The target is a DUF2489 domain-containing protein from Gammaproteobacteria.

Target sequence: MATSKLPKEYAQVAAVAEQMLSGQIHYLDGALQLSRLRHAVGAYENDPDFFPFIGINHEIDNLPIPGGFEYADQTLRNQYESEINASVEWAKAHSLHQCQALAERFG

Starting minibinder: SRRAMLERRLAYYDFYEEKYKRFEAEHKDEPDWSSGPGGSLHNEENYKRQIASIAGFKAAIRAKLAAL

Predicted starting complex, target first:
Amino acid sequence: MATSKLPKEYAQVAAVAEQMLSGQIHYLDGALQLSRLRHAVGAYENDPDFFPFIGINHEIDNLPIPGGFEYADQTLRNQYESEINASVEWAKAHSLHQCQALAERFG
Amino acid sequence: SRRAMLERRLAYYDFYEEKYKRFEAEHKDEPDWSSGPGGSLHNEENYKRQIASIAGFKAAIRAKLAAL
Repeated sequence: MATSKLPKEYAQVAAVAEQMLSGQIHYLDGALQLSRLRHAVGAYENDPDFFPFIGINHEIDNLPIPGGFEYADQTLRNQYESEINASVEWAKAHSLHQCQALAERFG
Repeated sequence: SRRAMLERRLAYYDFYEEKYKRFEAEHKDEPDWSSGPGGSLHNEENYKRQIASIAGFKAAIRAKLAAL
């Protein structure tokens, strides 16, 4: 399919979603990026493929990981390792289907 | 406050739960469809999945409120 309306942001959504699925980026960092990217692609807040990533953002905002999970202070990540891992599993349970859908939809 | 923030998030999810339930009811008789690569898939399964996820988000908020 070819269209002059596929903006750079469409490709970015697909790339982030694919990297989350492959493990190339931390799942929670990708979820935060997808939550922000919905505005760039014109998705409404109730778009079902994006909505779970808003919920993930709300759930993980109490974790003390400034600068993102991939680049957080290693001592702090080790201190909260169990909670972070549980949050990843919870996030996947609520969003993995939509992550796959976004990769297909914008890919 | 943390309690006030969590209560606002719970109200946010109550609002969108009702919105998705209304959307599901308004479209329950429509066949599966998508507006192509740029649109989300619309069907009963996806609406129900979204409503179930919101229930999970609300449960997580309630657990945090109970721990205060």

Every complex described here is a computer model, and every binding outcome is a prediction drawn from such models, not a measurement.

True or false: F57M would cost the binder some of its predicted binding?

Prediction: True, and the loss is large. In the parent, here the starting design, F57 on the binder's second helix rests against the target's F51, P52, G55, W90 and H94. With methionine, no reliable complex emerges. A flexible chain probably cannot stand in for the flat phenyl ring on this largely nonpolar surface.

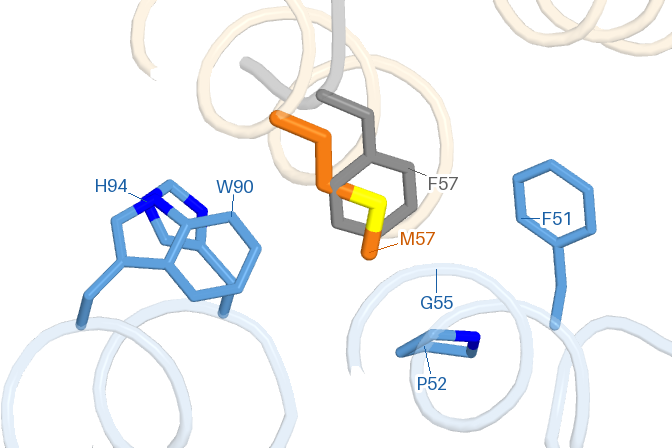
F57M beside the target's F51, P52, G55, W90 and H94, with the old side chain in gray, the new one in orange and target residues in blue. Only one of the repeated predictions is pictured each time, with dashes for its possible hydrogen bonds; some don't hold up in repeat predictions, and the text doesn't count them.

Does G39N hurt or help modelled binding?

Prediction: Neither. This binder loop position only grazes the target's R105, as glycine or as asparagine. The added amide finds no steady partner, and the parent stays.

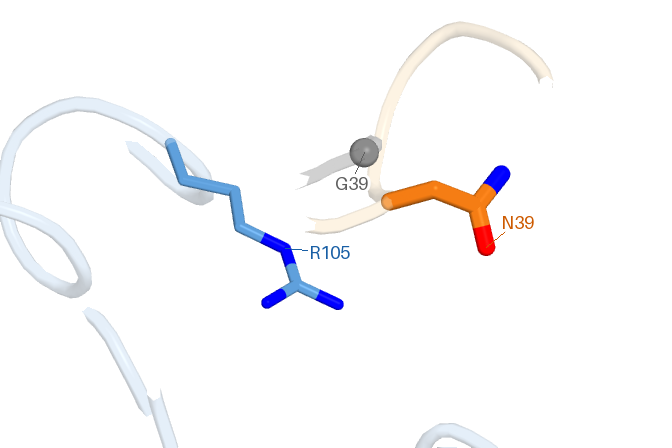
G39N near the target's R105.

Good or bad for predicted binding: Y16I?

Prediction: Bad. On the binder's first helix, isoleucine lies against the same target residues as the tyrosine did: E45, N46 and F51. The differences appear elsewhere. The binder's Y12 and G38 lose hydrogen bonds to the target's E45 and R105, and its S40 leaves the target's P48, while Y13, L41 and Q50 pick up new contacts. Perhaps the shorter, branched side chain seats the binder a little differently.

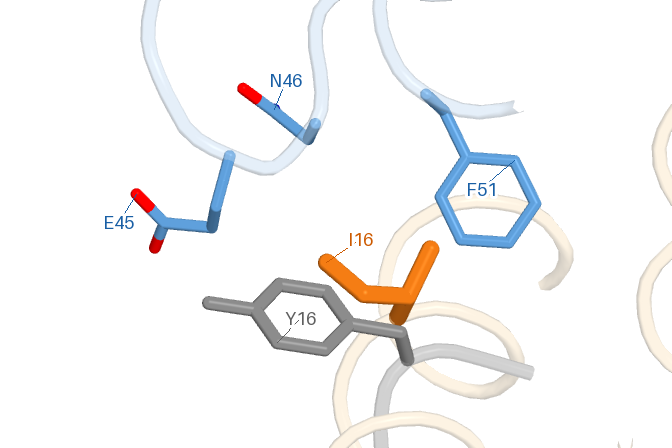
Y16I with the target's E45, N46 and F51.

How would you summarise the binding consequence of S40G in the model?

Prediction: Essentially unaltered binding. S40, on the binder's second strand, sits against the target's P48, whereas glycine merely brushes D47, P48, D49 and R105. The serine's small contact seems dispensable in this parent, but removing it brings no advantage, so it stays.

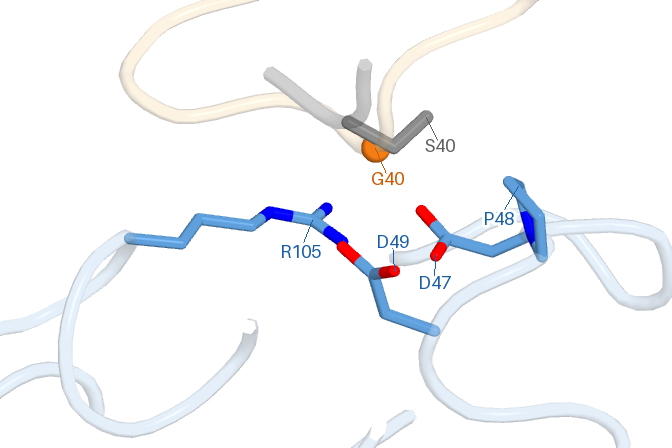
S40G near the target's D47, P48, D49 and R105.

Would R9Q disrupt predicted binding?

Prediction: Yes, binding is weakened. From the binder's first helix, R9 lies along the target's H58, hydrogen-bonds to its backbone and forms a salt bridge with D61. Glutamine keeps only the packing on H58, and the binder's Y12 also stops packing against the target's E45. Being shorter and neutral, glutamine likely lacks both the reach and the charge that this acidic region favors.

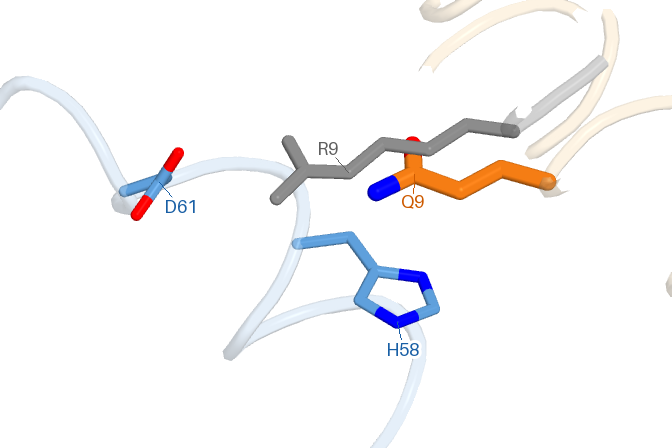
R9Q with the target's H58 and D61.

What is the net effect on modelled binding when the parent takes A60L?

Prediction: A net loss. Alanine, on the binder's second helix, hardly reaches the target's E59 and W90, while leucine presses against both. The binder's R9 and Y13 gain polar links to E59, but its Y12 loses hold of the target's E45 and its Y13 loses a hydrogen bond to H58. The added bulk may shift the binder at the expense of existing contacts.

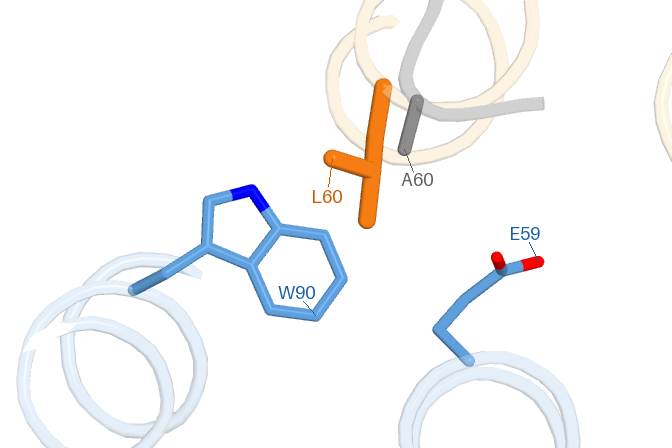
A60L beside the target's E59 and W90.

True or false: K64L would cost the binder some of its computed binding?

Prediction: True, a great deal of it. Near the end of the binder's second helix, K64 makes a salt bridge with the target's E59 and a hydrogen bond to that residue's backbone. A leucine side chain can do neither, and the variant has no dependable bound arrangement. The lysine probably anchors this end of the helix.

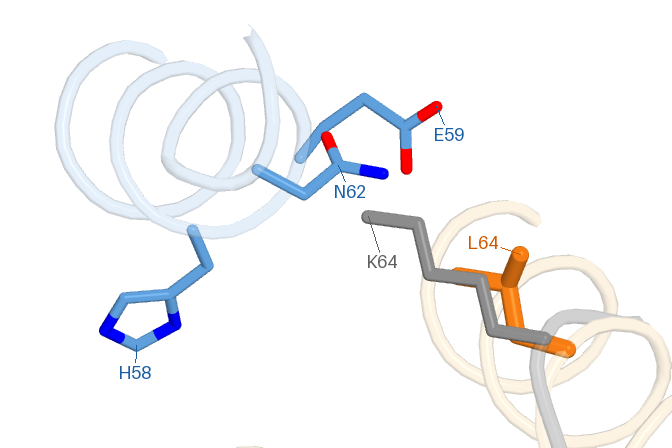
K64L laid onto the parent's pose, with the target's H58, E59 and N62.

Does R2P hurt or help predicted binding?

Prediction: It hurts badly. R2, at the start of the binder's first helix, only skims the target's N62, yet the proline variant cannot be placed on the target with confidence. So faint a contact does not explain this. Proline restricts the backbone and removes a positive charge, but whether either matters here is uncertain.

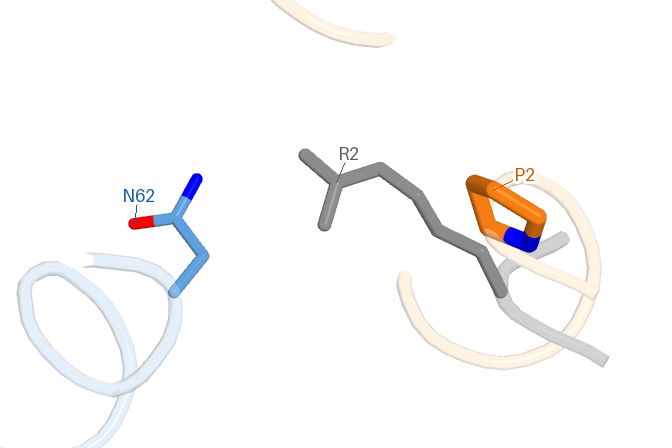
R2P near the target's N62.

Good or bad for modelled binding: I61T?

Prediction: Good. I61, on the binder's second helix, has no lasting contact with the target, whereas threonine hydrogen-bonds to the target's E59. The binder's R9 gains a salt bridge and its Y13 a hydrogen bond with the same glutamate. Elsewhere, the binder's Y20 moves its hydrogen bond from the backbone of the target's N46 to that of E45, Y12 loses its bond to E45, and Y13 leaves F51. A hydroxyl plausibly suits the nearby carboxylate better than a hydrocarbon does. I61T is carried forward in the new parent.

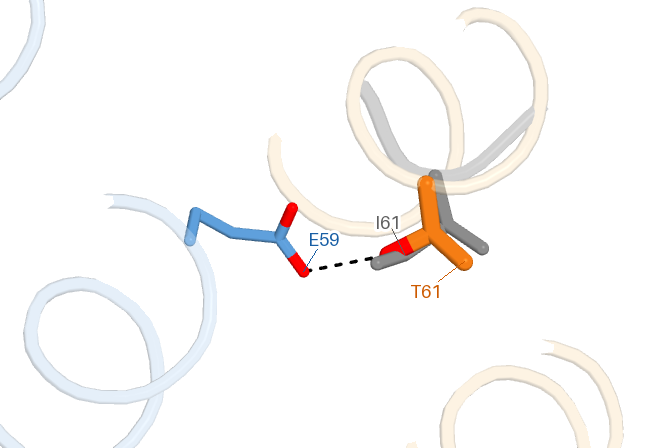
I61T with the target's E59.

How would you summarise the computed binding consequence of Q50L?

Prediction: Enhanced binding. Glutamine and leucine, on the binder's second helix, both lie against the target's P48, F51 and P52. These partners are all nonpolar, so leucine probably matches them better than an amide that prefers water. The binder's G38 also gains a backbone hydrogen bond to the target's Y10, and its S40 now bonds to D49 and rests on R105. The parent carries both I61T and Q50L from here.

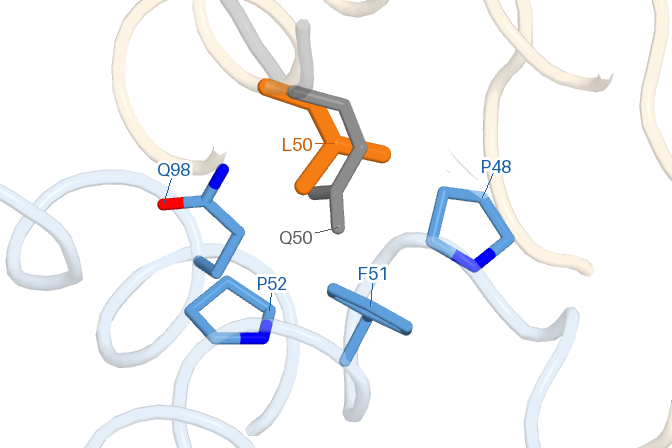
Q50L with the target's P48, F51, P52 and Q98.

Would Y13F disrupt modelled binding?

Prediction: Yes, severely. Y13, on the binder's first helix, contacts the target's G55 and E59 and hydrogen-bonds to H58 and E59. Phenylalanine lies against F51 and G55 but has no hydroxyl to make those bonds. The binder's R9 also loses its salt bridge to E59, and its Y12 and A60 come away from H58 and E59, respectively. A single hydroxyl appears to organise much of this polar network.

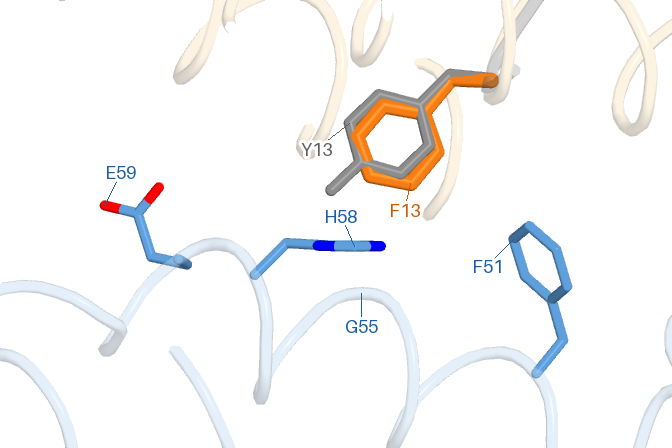
Y13F with the target's F51, G55, H58 and E59.

What is the net effect on predicted binding when the parent takes F57R?

Prediction: A large net loss. The binder's phenylalanine still sits among the target's F51, P52, G55, W90 and H94, and with arginine the model settles on no trustworthy complex. As with methionine, the ring's shape is gone, and burying a charge here would likely add a further cost.

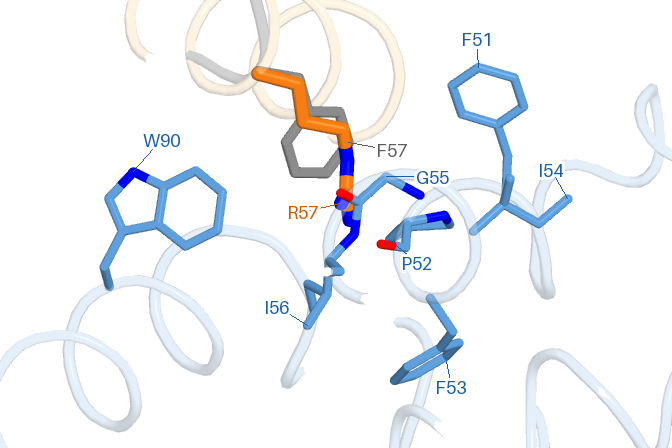
F57R laid onto the parent's pose, with the target's F51, P52, F53, I54, G55, I56 and W90.

True or false: P37D would cost the binder some of its modelled binding?

Prediction: True, binding falls. In the binder's loop, P37 rests on the target's V41 and A43 while its backbone hydrogen-bonds to R105. Aspartate might look like a partner for that arginine, but it scarcely reaches it, and the binder's G38 loses its bond to the target's Y10. Proline probably supplies both a nonpolar contact and a useful loop shape.

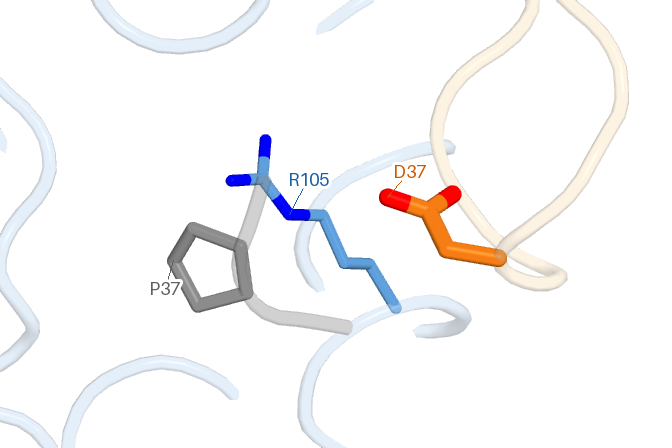
P37D near the target's R105, with the parent laid onto the new pose.

Does S35Y hurt or help computed binding?

Prediction: Neither. Serine, on the binder's first strand, is only just within reach of the target's R105, while tyrosine settles against P48. Aromatic rings often pair well with proline, but this added contact brings no clear benefit, and the parent is kept.

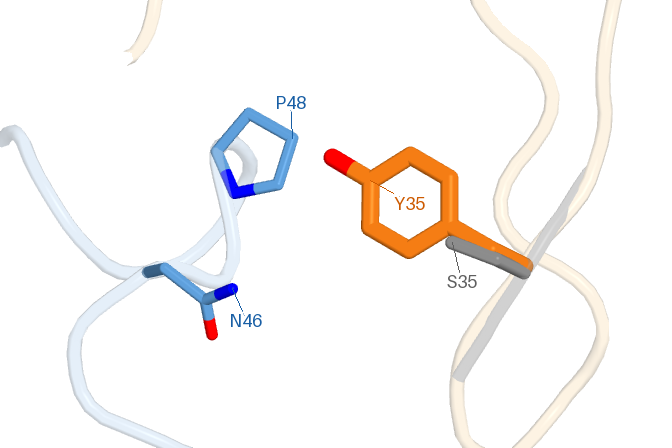
S35Y with the target's N46 and P48.

Good or bad for predicted binding: N46Q?

Prediction: Neither good nor bad. The binder's N46, on its second helix, brushes the target's H97, and glutamine makes no consistent contact. The binder's H42 replaces S40 in bonding to the target's D49, its Y13 gains contact with F51, and its S53 loses a hydrogen bond to H94. These exchanges seem to balance, and asparagine stays.

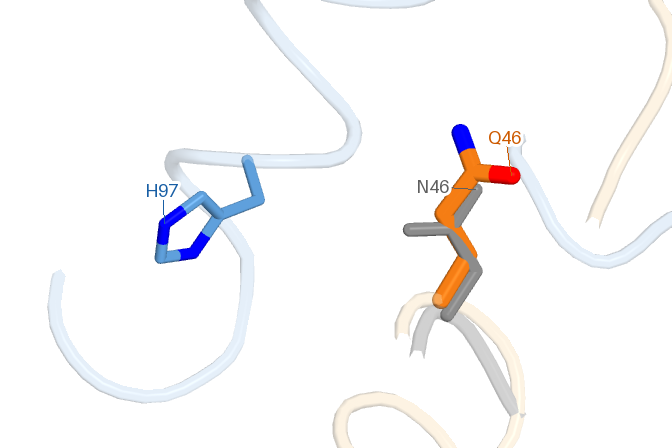
The binder's N46Q near the target's H97.

How would you summarise the modelled binding consequence of F57Y?

Prediction: Sharply reduced binding. Tyrosine keeps the ring that the binder sets against the target's F51, P52, G55, W90 and H94, yet no convincing complex results. The added hydroxyl may lack room or a partner. Taken with methionine and arginine, this suggests a site closely fitted to phenylalanine, where aromatic character alone is not enough.

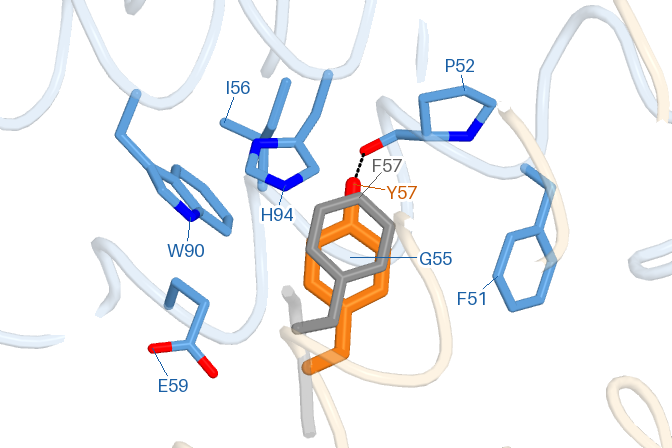
F57Y with the target's F51, P52, G55, I56, E59, W90 and H94.

Would S53H disrupt computed binding?

Prediction: Yes, binding declines. S53, on the binder's second helix, nestles against the target's H94 and hydrogen-bonds to both its backbone and its side chain. Histidine keeps the packing and the backbone bond but trades the side-chain bond for one to Q98. The binder's Y13 also shifts its packing from the target's E59 toward F51. The larger ring may fit this close approach less comfortably than serine.

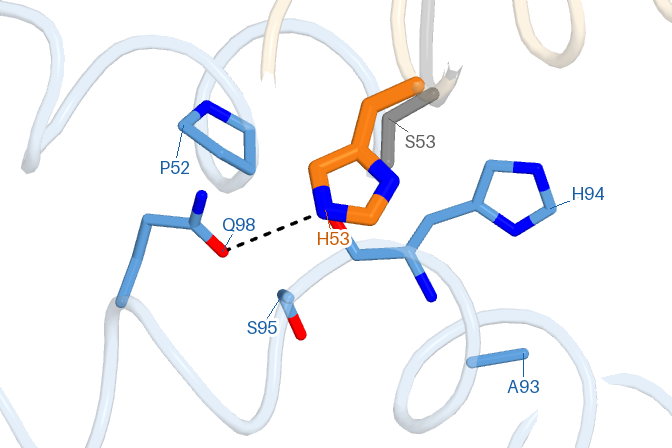
S53H with the target's P52, A93, H94, S95 and Q98.

What is the net effect on predicted binding when the parent takes I54M?

Prediction: No appreciable net effect. At this position on the binder's second helix, either side chain lies against the target's F51. The binder's Y13 gains contact with F51 as its L50 loses it, and its S53 gives up a hydrogen bond to the target's H94. Either nonpolar residue seems adequate, so isoleucine remains.

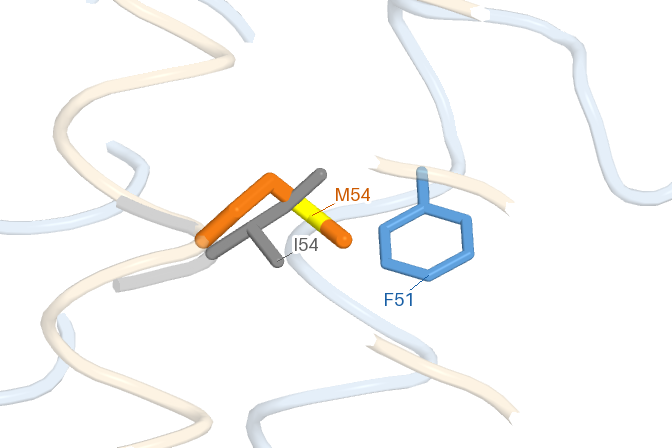
The binder's I54M against the target's F51.

True or false: M5R would cost the binder some of its modelled binding?

Prediction: False; binding is retained at about the same level. Methionine, on the binder's first helix, barely reaches the target's D61, and arginine forms a salt bridge with it. However, the binder's Y13 and S53 lose hydrogen bonds to the target's H58 and H94. Those losses may offset the new charge pair, and the replacement is not kept.

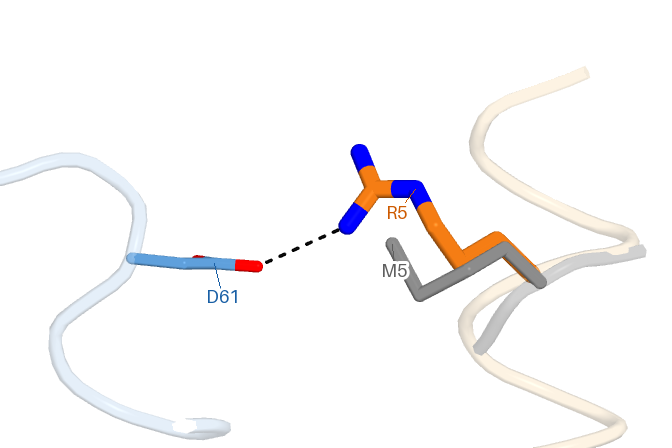
M5R with the target's D61.

The best design is the starting minibinder with I61T and Q50L. It is predicted to bind far better than the start, and its interface is modelled with confidence.

Final sequence: SRRAMLERRLAYYDFYEEKYKRFEAEHKDEPDWSSGPGGSLHNEENYKRLIASIAGFKAATRAKLAAL

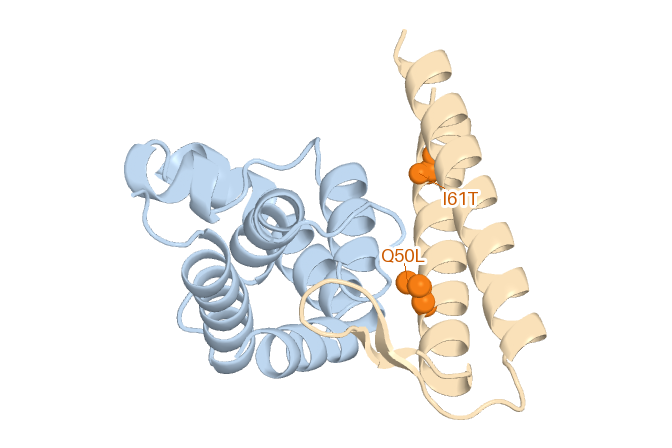
The final complex, with the target in pale blue, the binder in pale orange and the side chains that differ from the start as orange spheres.

What, then, does this target want from a binder? On the surface around its P48, F51, P52 and W90, the predictions favor well-fitted nonpolar side chains: phenylalanine at binder position 57, leucine at 50, and isoleucine or methionine at 54. On the binder's first helix, Y12, Y16 and Y20 cover the target's E45, N46 and F51 between them, and tyrosine is preferred to isoleucine at 16.

Around the target's H58, E59 and D61, the models favor positive charges and hydroxyls: the binder's R9 and K64 for salt bridges, and its Y13 and T61 for hydrogen bonds. They also favor a small serine at binder position 53, against the target's H94, and proline at 37, against the target's V41 and A43.

The predictions argue against exchanging the binder's F57, even for tyrosine, and against stripping the hydroxyl from Y13 or the charge from R9 or K64. They also disfavor extra bulk at binder positions 53 and 60, aspartate at 37 and proline at 2. Positions 5, 35, 39, 40 and 46 tolerate the replacements tried without a predicted gain, even where a step adds a contact.